The target is a bacterial HK97 gp10 family phage protein.

Target sequence: MEIVRYRPGEAVRWLRTEADALSKGAKDHGREAVQSGDFKQRIGKAATAAAEMGKGAYTRLLHERAQASEYVLQEDRLDIVEPGRIKTVLYSSIKAIQMRSDRAIVVLESGTFLIRPFAHLTAGRVKVPIGWSRNGTEVPFELLVEELAARADVRLEEV

Starting binder sequence: MEEEFREAIREFREEGITFTDEEIESIIDRALARLKDFRKEFGLSDKQYEEARRKFLRRYFYKELLKIAAKNGDNISLNIN

Folding the sequences together gives this model.
């Protein structure tokens, strides 16, 4: 079987763009605070710059975490790669896969684990799981789960 | 217009997010191009693809709509699980 890599989809590049924008905002507001003549404006601009700096650093960390995360479909197994950890699951050990809402429950003889989207995009009540970059090509979240079910020779059940 | 796309636009409208005809046409063009490339580039069986096609169309449309909404200044966030 072909070796296939699923990385968080291109929407996570949004984290890098947001982090860069926050860094620029912090720099601009910090400069404005130094240049403002009014004391209240200086305090307000400085507070904004500090908040943007903190959010930018956190957002940059999330982007780095996304870069380190992947699911690898090997010939006989699934490798789940996370920062500092690789978990291996043989296809033969999978008894069932159940889709529930936006996650898959993978049932093993001795337990279960979940396959979740790395993130969701939200606009109010609209919530959409991000997809994957499958060997460099953007695909929906569900494709990973369907491909795993096919390799493990189990039916994908909707629950 | 595909039913999945029509449904997505309706859901966004319920959240107060609307799109111009030009934006909608642009999104449709990109979504269809991606779907065509998707079929060509993957080692999926025909059965795997057929099972996933409707979900792929729906997810691609929602994602493209969200990207445009973000460019228009609507409040879109990315939430890590």
């Amino acid at each position: 079987m072909e070796i296939v890599r699923y990385r968080p989809g291109e929407a996570v590049r949004w984290l890098r763009t947001e982090a860069d924008a926050l860094s620029k905002g912090a720099k601009d507001h910090g400069r404005e605070a130094v240049q403002s003549g009014d004391f209240k404006q200086r305090i307000g601009k400085a507070a904004t710059a500090a908040a943007e700096m903190g959010k930018g650093a956190y957002t940059r960390l999330l982007h780095e975490r996304a870069q380190a995360s992947e699911y690898v479909l090997q010939e006989d197994r699934l490798d789940i790669v996370e920062p500092g950890r690789i978990k291996t699951v043989l296809y033969s050990s999978i008894k069932a896969i159940q889709m529930r809402s936006d996650r898959a429950i993978v049932v093993l003889e001795s337990g279960t684990f979940l396959i979740r989207p790395f993130a969701h995009l939200t606009a109010g009540r609209v919530k959409v799981p991000i997809g994957w970059s499958r060997n460099g090509t953007e695909v929906p979240f569900e494709l990973l789960v369907e491909e795993l079910a096919a390799r493990a020779d189990v039916r994908l059940e909707e629950v | 217009m595909e039913e999945e796309f029509r449904e997505a636009i309706r859901e966004f409208r319920e959240e107060g997010i609307t799109f111009t005809d030009e934006e909608i046409e642009s999104i449709i063009d990109r979504a269809l191009a991606r779907l065509k490339d998707f079929r060509k580039e993957f080692g999926l069986s025909d059965k795997q693809y057929e099972e996933a096609r409707r979900k792929f169309l729906r997810r691609y449309f929602y994602k493209e709509l969200l990207k445009i909404a973000a460019k228009n200044g609507d409040n879109i966030s990315l939430n890590i699980n």

All structures and binding effects described here are computed predictions, not measurements.

## Design 1

The binder's loop residue Ile76 rests against target Trp14 and Ala123. What follows from mutating isoleucine 76 to valine?

Result: Predicted affinity increases greatly, and this design becomes the template, the basis for further mutations. Val76 keeps only the Trp14 contact, while binder Leu66 reaches target Ala123 and binder Leu78 reaches target Ile130. The smaller side chain may let its neighbours settle closer.

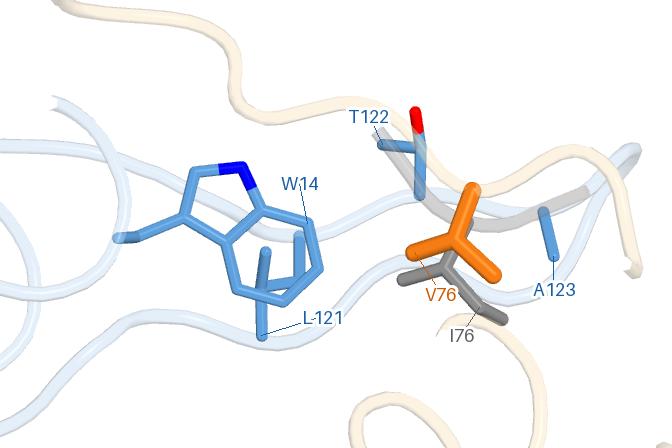
Isoleucine 76 to valine, with the old side chain gray, the new one orange, and target residues including Trp14 and Ala123 blue. Throughout, dashed lines are the polar contacts of just the one model drawn; the discussion ignores those that don't recur across predictions.

## Design 2

Phe38, in the binder's second helix, contacts target Pro140 and Leu143. What does phenylalanine 38 to isoleucine do?

Result: Predicted affinity is about the same, and the template stays. Ile38 meets target Val139 instead, so one hydrophobic contact may substitute for another.

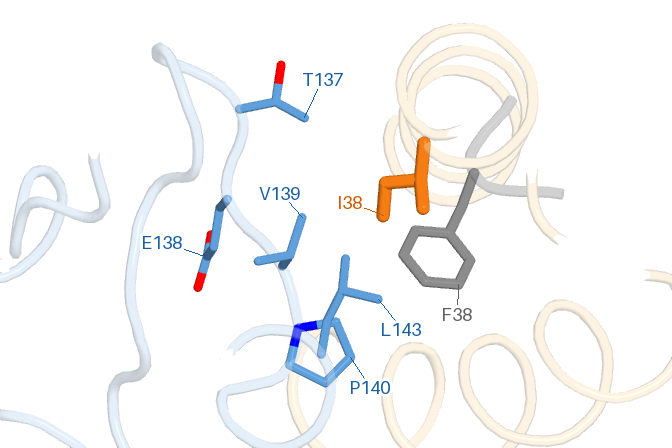
Phenylalanine 38 to isoleucine, near target Val139, Pro140 and Leu143.

## Design 3

Binder Asp37 has no steady target contact. In the third helix, Lys63 forms a salt bridge with target Glu10, and Ala70 touches target Trp14. How does the binder fare with aspartate 37 to alanine, lysine 63 to isoleucine and alanine 70 to lysine?

Result: It is more likely to bind, by the model, and becomes the template. Ile63 meets target Val128, Lys70 lies against Trp14, and binder Arg34 now pairs with Glu10. Adding nonpolar contact while replacing the salt bridge may help, but no mutation can be credited alone.

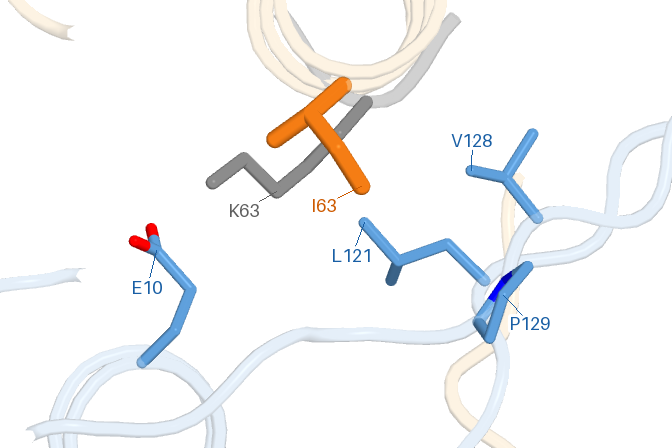
Lysine 63 to isoleucine, near target Glu10 and Val128.

## Design 4

Tyr62, in the binder's third helix, covers target Val126 and Val128. What is the effect of tyrosine 62 to methionine?

Result: Predicted affinity holds steady, and the template is kept. Met62 touches only Val128, suggesting that a flexible nonpolar chain can stand in for the ring.

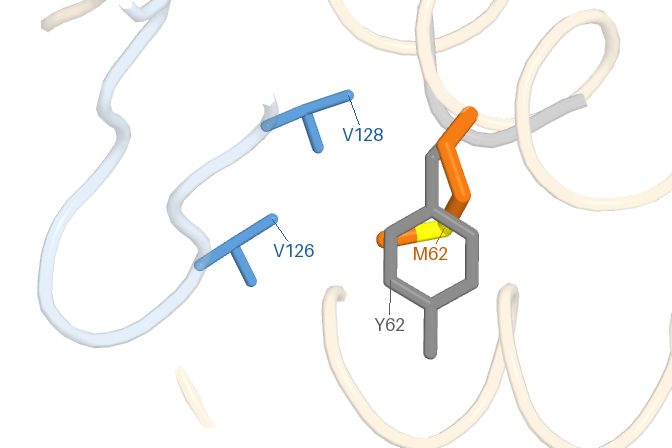
Tyrosine 62 to methionine, beside target Val126 and Val128.

## Design 5

Binder Phe12 touches target Val126, and binder Leu66 touches target Leu121 and Val128. The binder's last residue, Asn81, hydrogen-bonds to target Pro117, Phe118 and His120. What comes of phenylalanine 12 to tyrosine, leucine 66 to tyrosine and asparagine 81 to tryptophan?

Result: Predicted affinity decreases sharply, so the mutations are dropped. Tyr12 shifts to target Ala123, Tyr66 trades Val128 for target Trp14, and Trp81 loses the Pro117 bond. Three larger side chains may disturb the fit, though their effects cannot be separated.

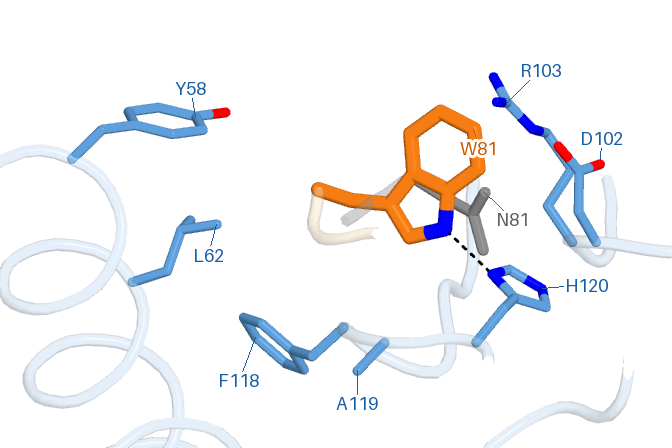
Asparagine 81 to tryptophan, near target Asp102, Phe118 and His120.

## Design 6

Binder Glu25 has no steady target partner, binder Phe56 lies on target Pro140, and binder Ser77 pairs backbones with target Thr122. What happens with glutamate 25 to glutamine, phenylalanine 56 to tyrosine and serine 77 to threonine?

Result: The model finds binding about as likely, so the template stands. Tyr56 adds a hydrogen bond to target Glu146 without evident benefit. Thr77 preserves the backbone pairing, as expected of a conservative change.

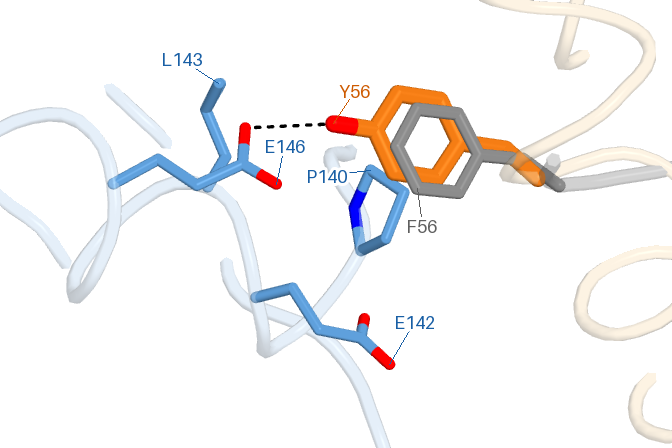
Phenylalanine 56 to tyrosine, near target Pro140 and Glu146.

## Design 7

Leu66, in the binder's third helix, sits against target Leu121 and Val128. Does leucine 66 to isoleucine matter?

Result: Predicted affinity decreases, and leucine stays. Ile66 keeps both partners and adds target Thr122, but binder Ile63, Val76 and Leu78 lose target Val128, Trp14 and Ala11, respectively. Since the two side chains are equal in size, branching nearer the backbone probably unsettles the surrounding packing.

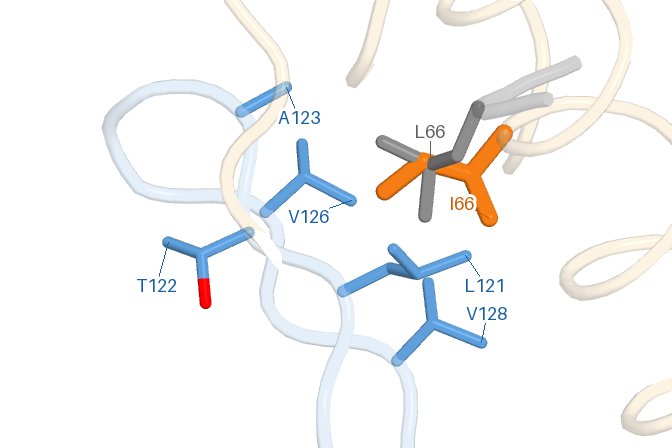
Leucine 66 to isoleucine, among target Leu121, Thr122 and Val128.

## Design 8

Binder Phe38 contacts target Val139 and Leu143, binder Tyr62 covers target Val126 and Val128, and binder Asn81 bonds to target Pro117, Phe118 and His120. What do phenylalanine 38 to isoleucine, tyrosine 62 to arginine and asparagine 81 to leucine do together?

Result: Binding is less likely, by the model, and the template is unchanged. Ile38 only grazes its partners, Arg62 loses Val126, and Leu81 retains just the backbone hydrogen bond to Phe118. Placing a charge beside the target's valines is a plausible but unisolated cause.

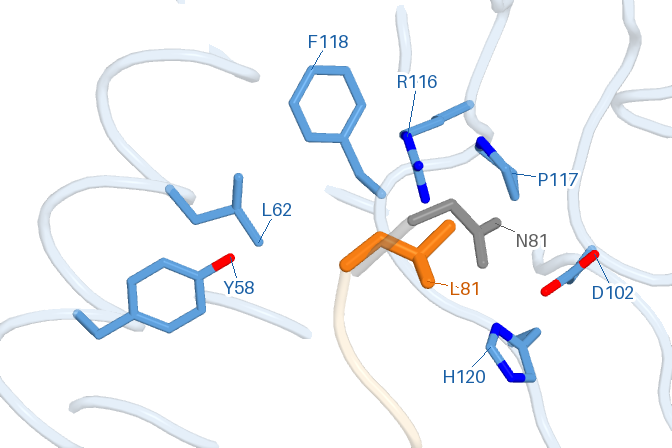
Asparagine 81 to leucine, near target Pro117, Phe118 and His120.

## Design 9

Binder Arg34 pairs with target Glu10, binder Asn79 bonds to target His120 and Thr122, and binder Asn81 grips the segment around target Phe118. What about arginine 34 to aspartate, asparagine 79 to histidine and asparagine 81 to glutamine?

Result: Predicted affinity decreases, and none is kept. Asp34 loses the salt bridge, His79 loses the Thr122 bond, and Gln81 hardly reaches the target. These missing polar contacts may share the responsibility.

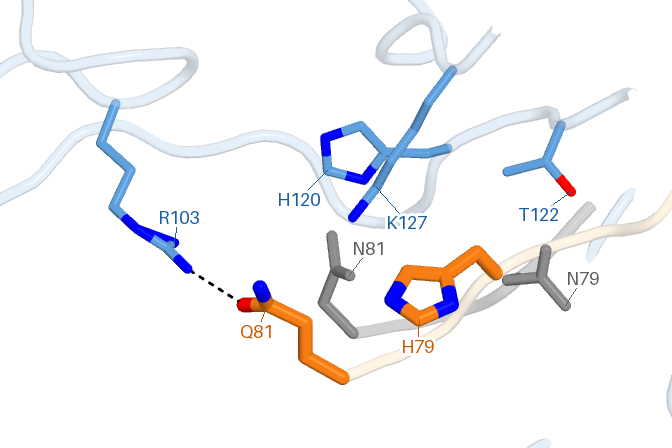
Asparagine 81 to glutamine and asparagine 79 to histidine, with the old binder overlaid on the new pose, near target His120, Thr122 and Lys127.

## Design 10

Binder Ile27 has no steady target contact, binder Phe38 touches target Val139 and Leu143, and binder Ile63 touches target Val128. What follows from isoleucine 27 to alanine, phenylalanine 38 to isoleucine and isoleucine 63 to lysine?

Result: Predicted affinity increases, making this the template. Ala27 still has no target partner, and Ile38 keeps Val139. Lys63 retains Val128 and regains the salt bridge to target Glu10. Its long chain and charged tip may suit this mixed surface, although Design 3 improved while removing it, and neither design isolates its effect.

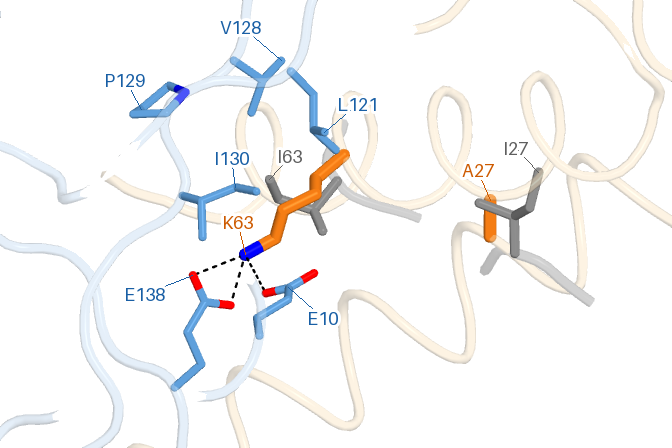
Isoleucine 63 to lysine and isoleucine 27 to alanine, shown with target Glu10, Val128 and Glu138.

## Design 11

Binder Arg59 touches target Pro129 and pairs with target Glu142. On the binder's strand, Leu78 nestles among target Ala11, Trp14, Ala119, Leu121 and Ile130, and Asn79 pairs backbones with target His120. How do arginine 59 to glutamine, leucine 78 to asparagine and asparagine 79 to serine fare?

Result: By the model, this design is far less likely to bind, and it is set aside. Ser79 preserves the backbone bond, but Gln59 loses the salt bridge and Asn78 merely brushes the pocket. A polar amide is probably a poor match for that hydrophobic site, and the lost charge may add to the cost.

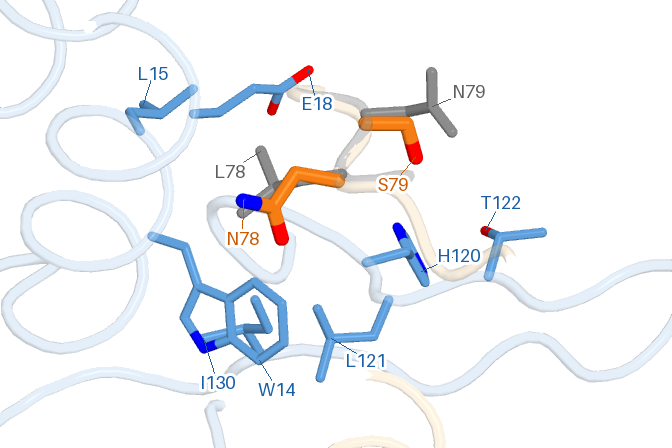
Leucine 78 to asparagine and asparagine 79 to serine, near target Trp14, His120, Leu121 and Ile130.

## Design 12

Binder Ile38 touches target Val139, binder Glu41 engages target Arg134, Asn135 and Thr137, and binder Phe56 lies on target Pro140 and Glu142. What is the effect of isoleucine 38 to leucine, glutamate 41 to arginine and phenylalanine 56 to methionine?

Result: A large decrease in predicted affinity leaves the template in place. Leu38 keeps Val139 and Met56 keeps Pro140, but Arg41 holds only Thr137, losing the Arg134 salt bridge and Asn135 hydrogen bond. Charge reversal beside a target arginine is a likely contributor.

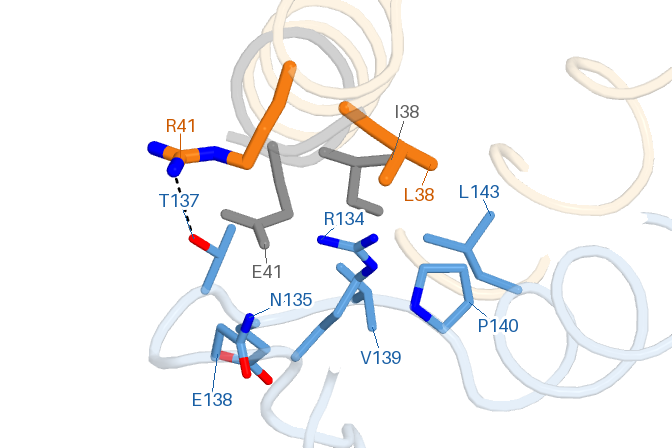
Glutamate 41 to arginine and isoleucine 38 to leucine, near target Arg134, Thr137 and Val139.

## Design 13

Binder Asn81 touches target Arg116 and bonds to target Pro117, Phe118 and His120. What does asparagine 81 to leucine do alone?

Result: Predicted affinity is essentially unchanged, and the template remains. Leu81 keeps the Phe118 backbone bond and lies along target Arg116 through His120. Broader packing may offset the lost hydrogen bonds.

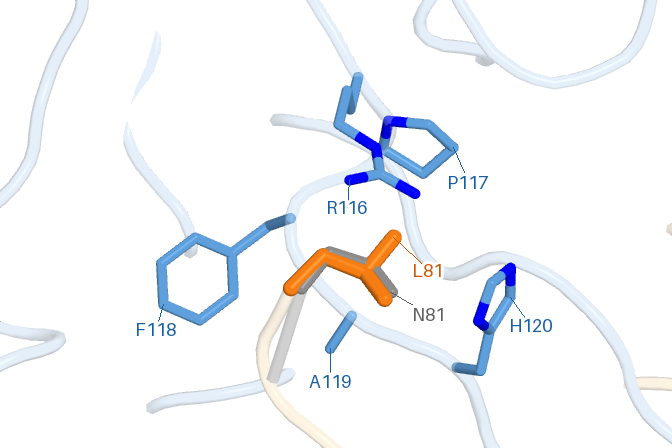
Asparagine 81 to leucine, along target Arg116 through His120.

## Design 14

Ile80, on the binder's strand, contacts target Leu62 and Phe118. How does isoleucine 80 to lysine fare?

Result: Binding is about equally likely, by the model, and isoleucine is retained. Lys80 keeps both contacts, presumably through the hydrocarbon part of its chain.

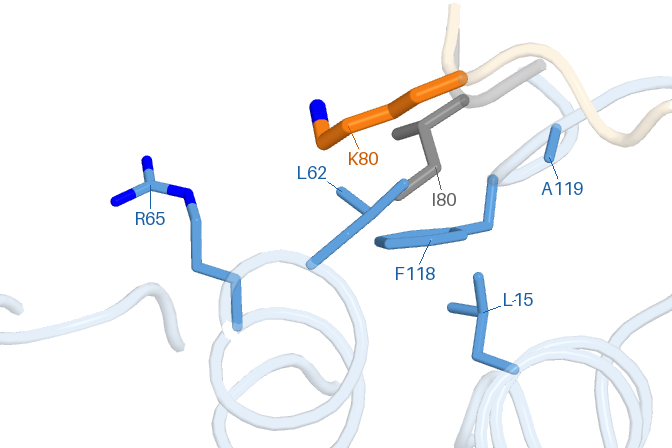
Isoleucine 80 to lysine, near target Leu62, Arg65 and Phe118.

## Design 15

Binder Arg34 and Lys67 form salt bridges with target Glu138 and Glu10, respectively, and binder Phe56 touches target Pro140 and Glu142. What comes of arginine 34 to phenylalanine, phenylalanine 56 to tyrosine and lysine 67 to isoleucine?

Result: Predicted affinity stays level, and the template carries on. Both salt bridges disappear, but Phe34 spreads over target Glu138, Val139 and Pro140, which may compensate. Tyr56 remains on Pro140.

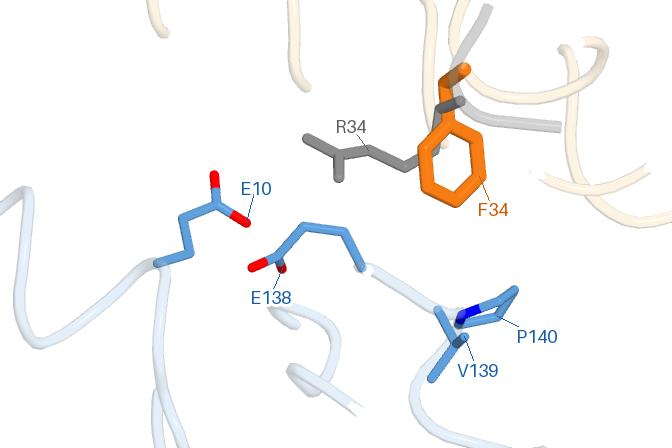
Arginine 34 to phenylalanine, with target Glu138, Val139 and Pro140.

## Design 16

Binder Ile17 grazes target Ala123, binder Glu41 pairs with target Arg134, and binder Ile80 touches target Leu62 and Phe118. What happens with isoleucine 17 to alanine, glutamate 41 to tyrosine and isoleucine 80 to tyrosine?

Result: Predicted affinity decreases, so these mutations are discarded. Ala17 has no steady contact, while Tyr80 adds target Arg65. Tyr41 hydrogen-bonds to Arg134 but cannot form a salt bridge, again hinting that the negative charge matters.

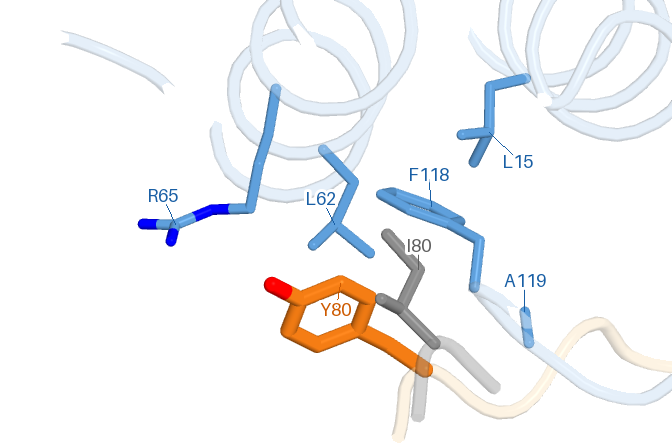
Isoleucine 80 to tyrosine, beside target Leu62, Arg65 and Phe118.

## Design 17

With binder Ile80 resting on target Leu62 and Phe118, what does isoleucine 80 to glutamine change?

Result: There is no clear shift in predicted affinity, and the template stays. Gln80 hydrogen-bonds to target Arg65 and the Phe118 backbone, while binder Asn81 loses its bonds to target Pro117 and Phe118. The gains and losses may cancel.

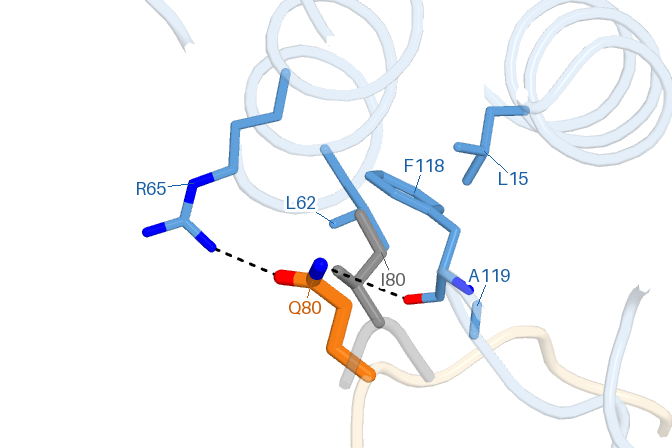
Isoleucine 80 to glutamine, near target Arg65 and Phe118.

## Design 18

Binder Glu41 and Arg59 pair with target Arg134 and Glu142, respectively, and binder Leu78 fills the pocket beside target Trp14. What follows from glutamate 41 to glutamine, arginine 59 to histidine and leucine 78 to phenylalanine?

Result: The model makes this design less likely to bind, and it is not adopted. Phe78 keeps the pocket contacts and adds target Leu15, but both salt bridges vanish. Their loss may explain the decline, though crowding by the ring cannot be excluded.

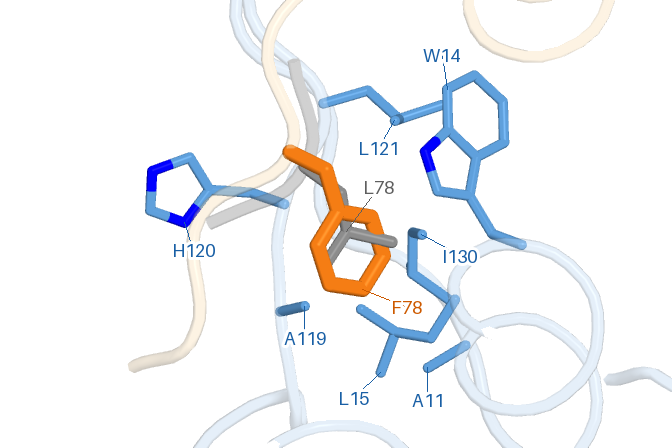
Leucine 78 to phenylalanine, among target Trp14, Leu15, Leu121 and Ile130.

## Design 19

Phe56, in the binder's third helix, lies against target Pro140 and Glu142. What is the effect of phenylalanine 56 to arginine?

Result: Predicted affinity decreases, and phenylalanine stays. Arg56 keeps Pro140 and gains a salt bridge to target Glu146, but leaves Glu142. Since designs with tyrosine here hold level, a flat aromatic ring probably suits the proline better.

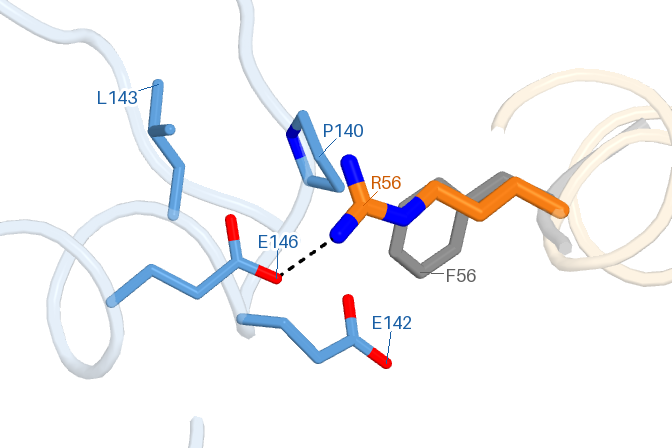
Phenylalanine 56 to arginine, near target Pro140, Glu142 and Glu146.

## What the predictions favor

Design 10 is the best overall, with predicted affinity far above that of the start. It carries isoleucine 27 to alanine, aspartate 37 to alanine, phenylalanine 38 to isoleucine, alanine 70 to lysine and isoleucine 76 to valine.

Final binder sequence: MEEEFREAIREFREEGITFTDEEIESAIDRALARLKAIRKEFGLSDKQYEEARRKFLRRYFYKELLKIAKKNGDNVSLNIN

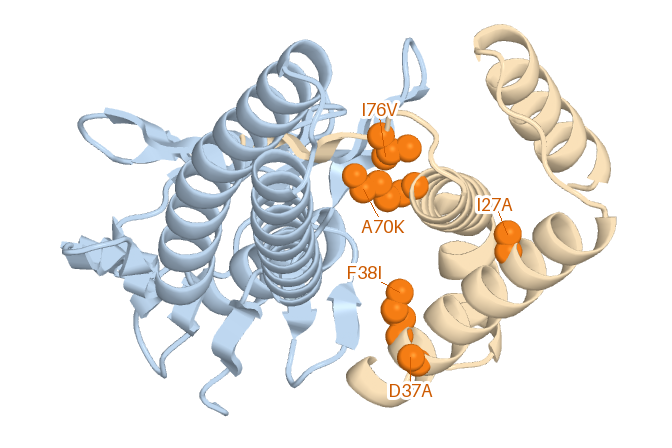
The final complex, with the target pale blue, the binder pale orange and side chains that differ from the start as orange spheres.

The predictions favor a binder strand that pairs backbones with target Phe118, His120 and Thr122 and places a hydrophobic residue, here Leu78, beside target Trp14. Single mutations support three binder choices directly: a small valine at 76, leucine over isoleucine at 66, and an aromatic ring over arginine at 56.

Combined mutations suggest, less firmly, an acid at binder position 41 facing target Arg134, and basic residues at binder positions 59 and 63 facing target Glu142 and Glu10. Elsewhere the binder has more freedom: 38 accepts phenylalanine or isoleucine, 62 accepts methionine, 80 accepts lysine or glutamine, and 81 accepts leucine.

The predictions disfavor designs that remove the charge at binder position 41 or 59, put a polar group at 78 or a charge at 62, or enlarge several interface residues at once.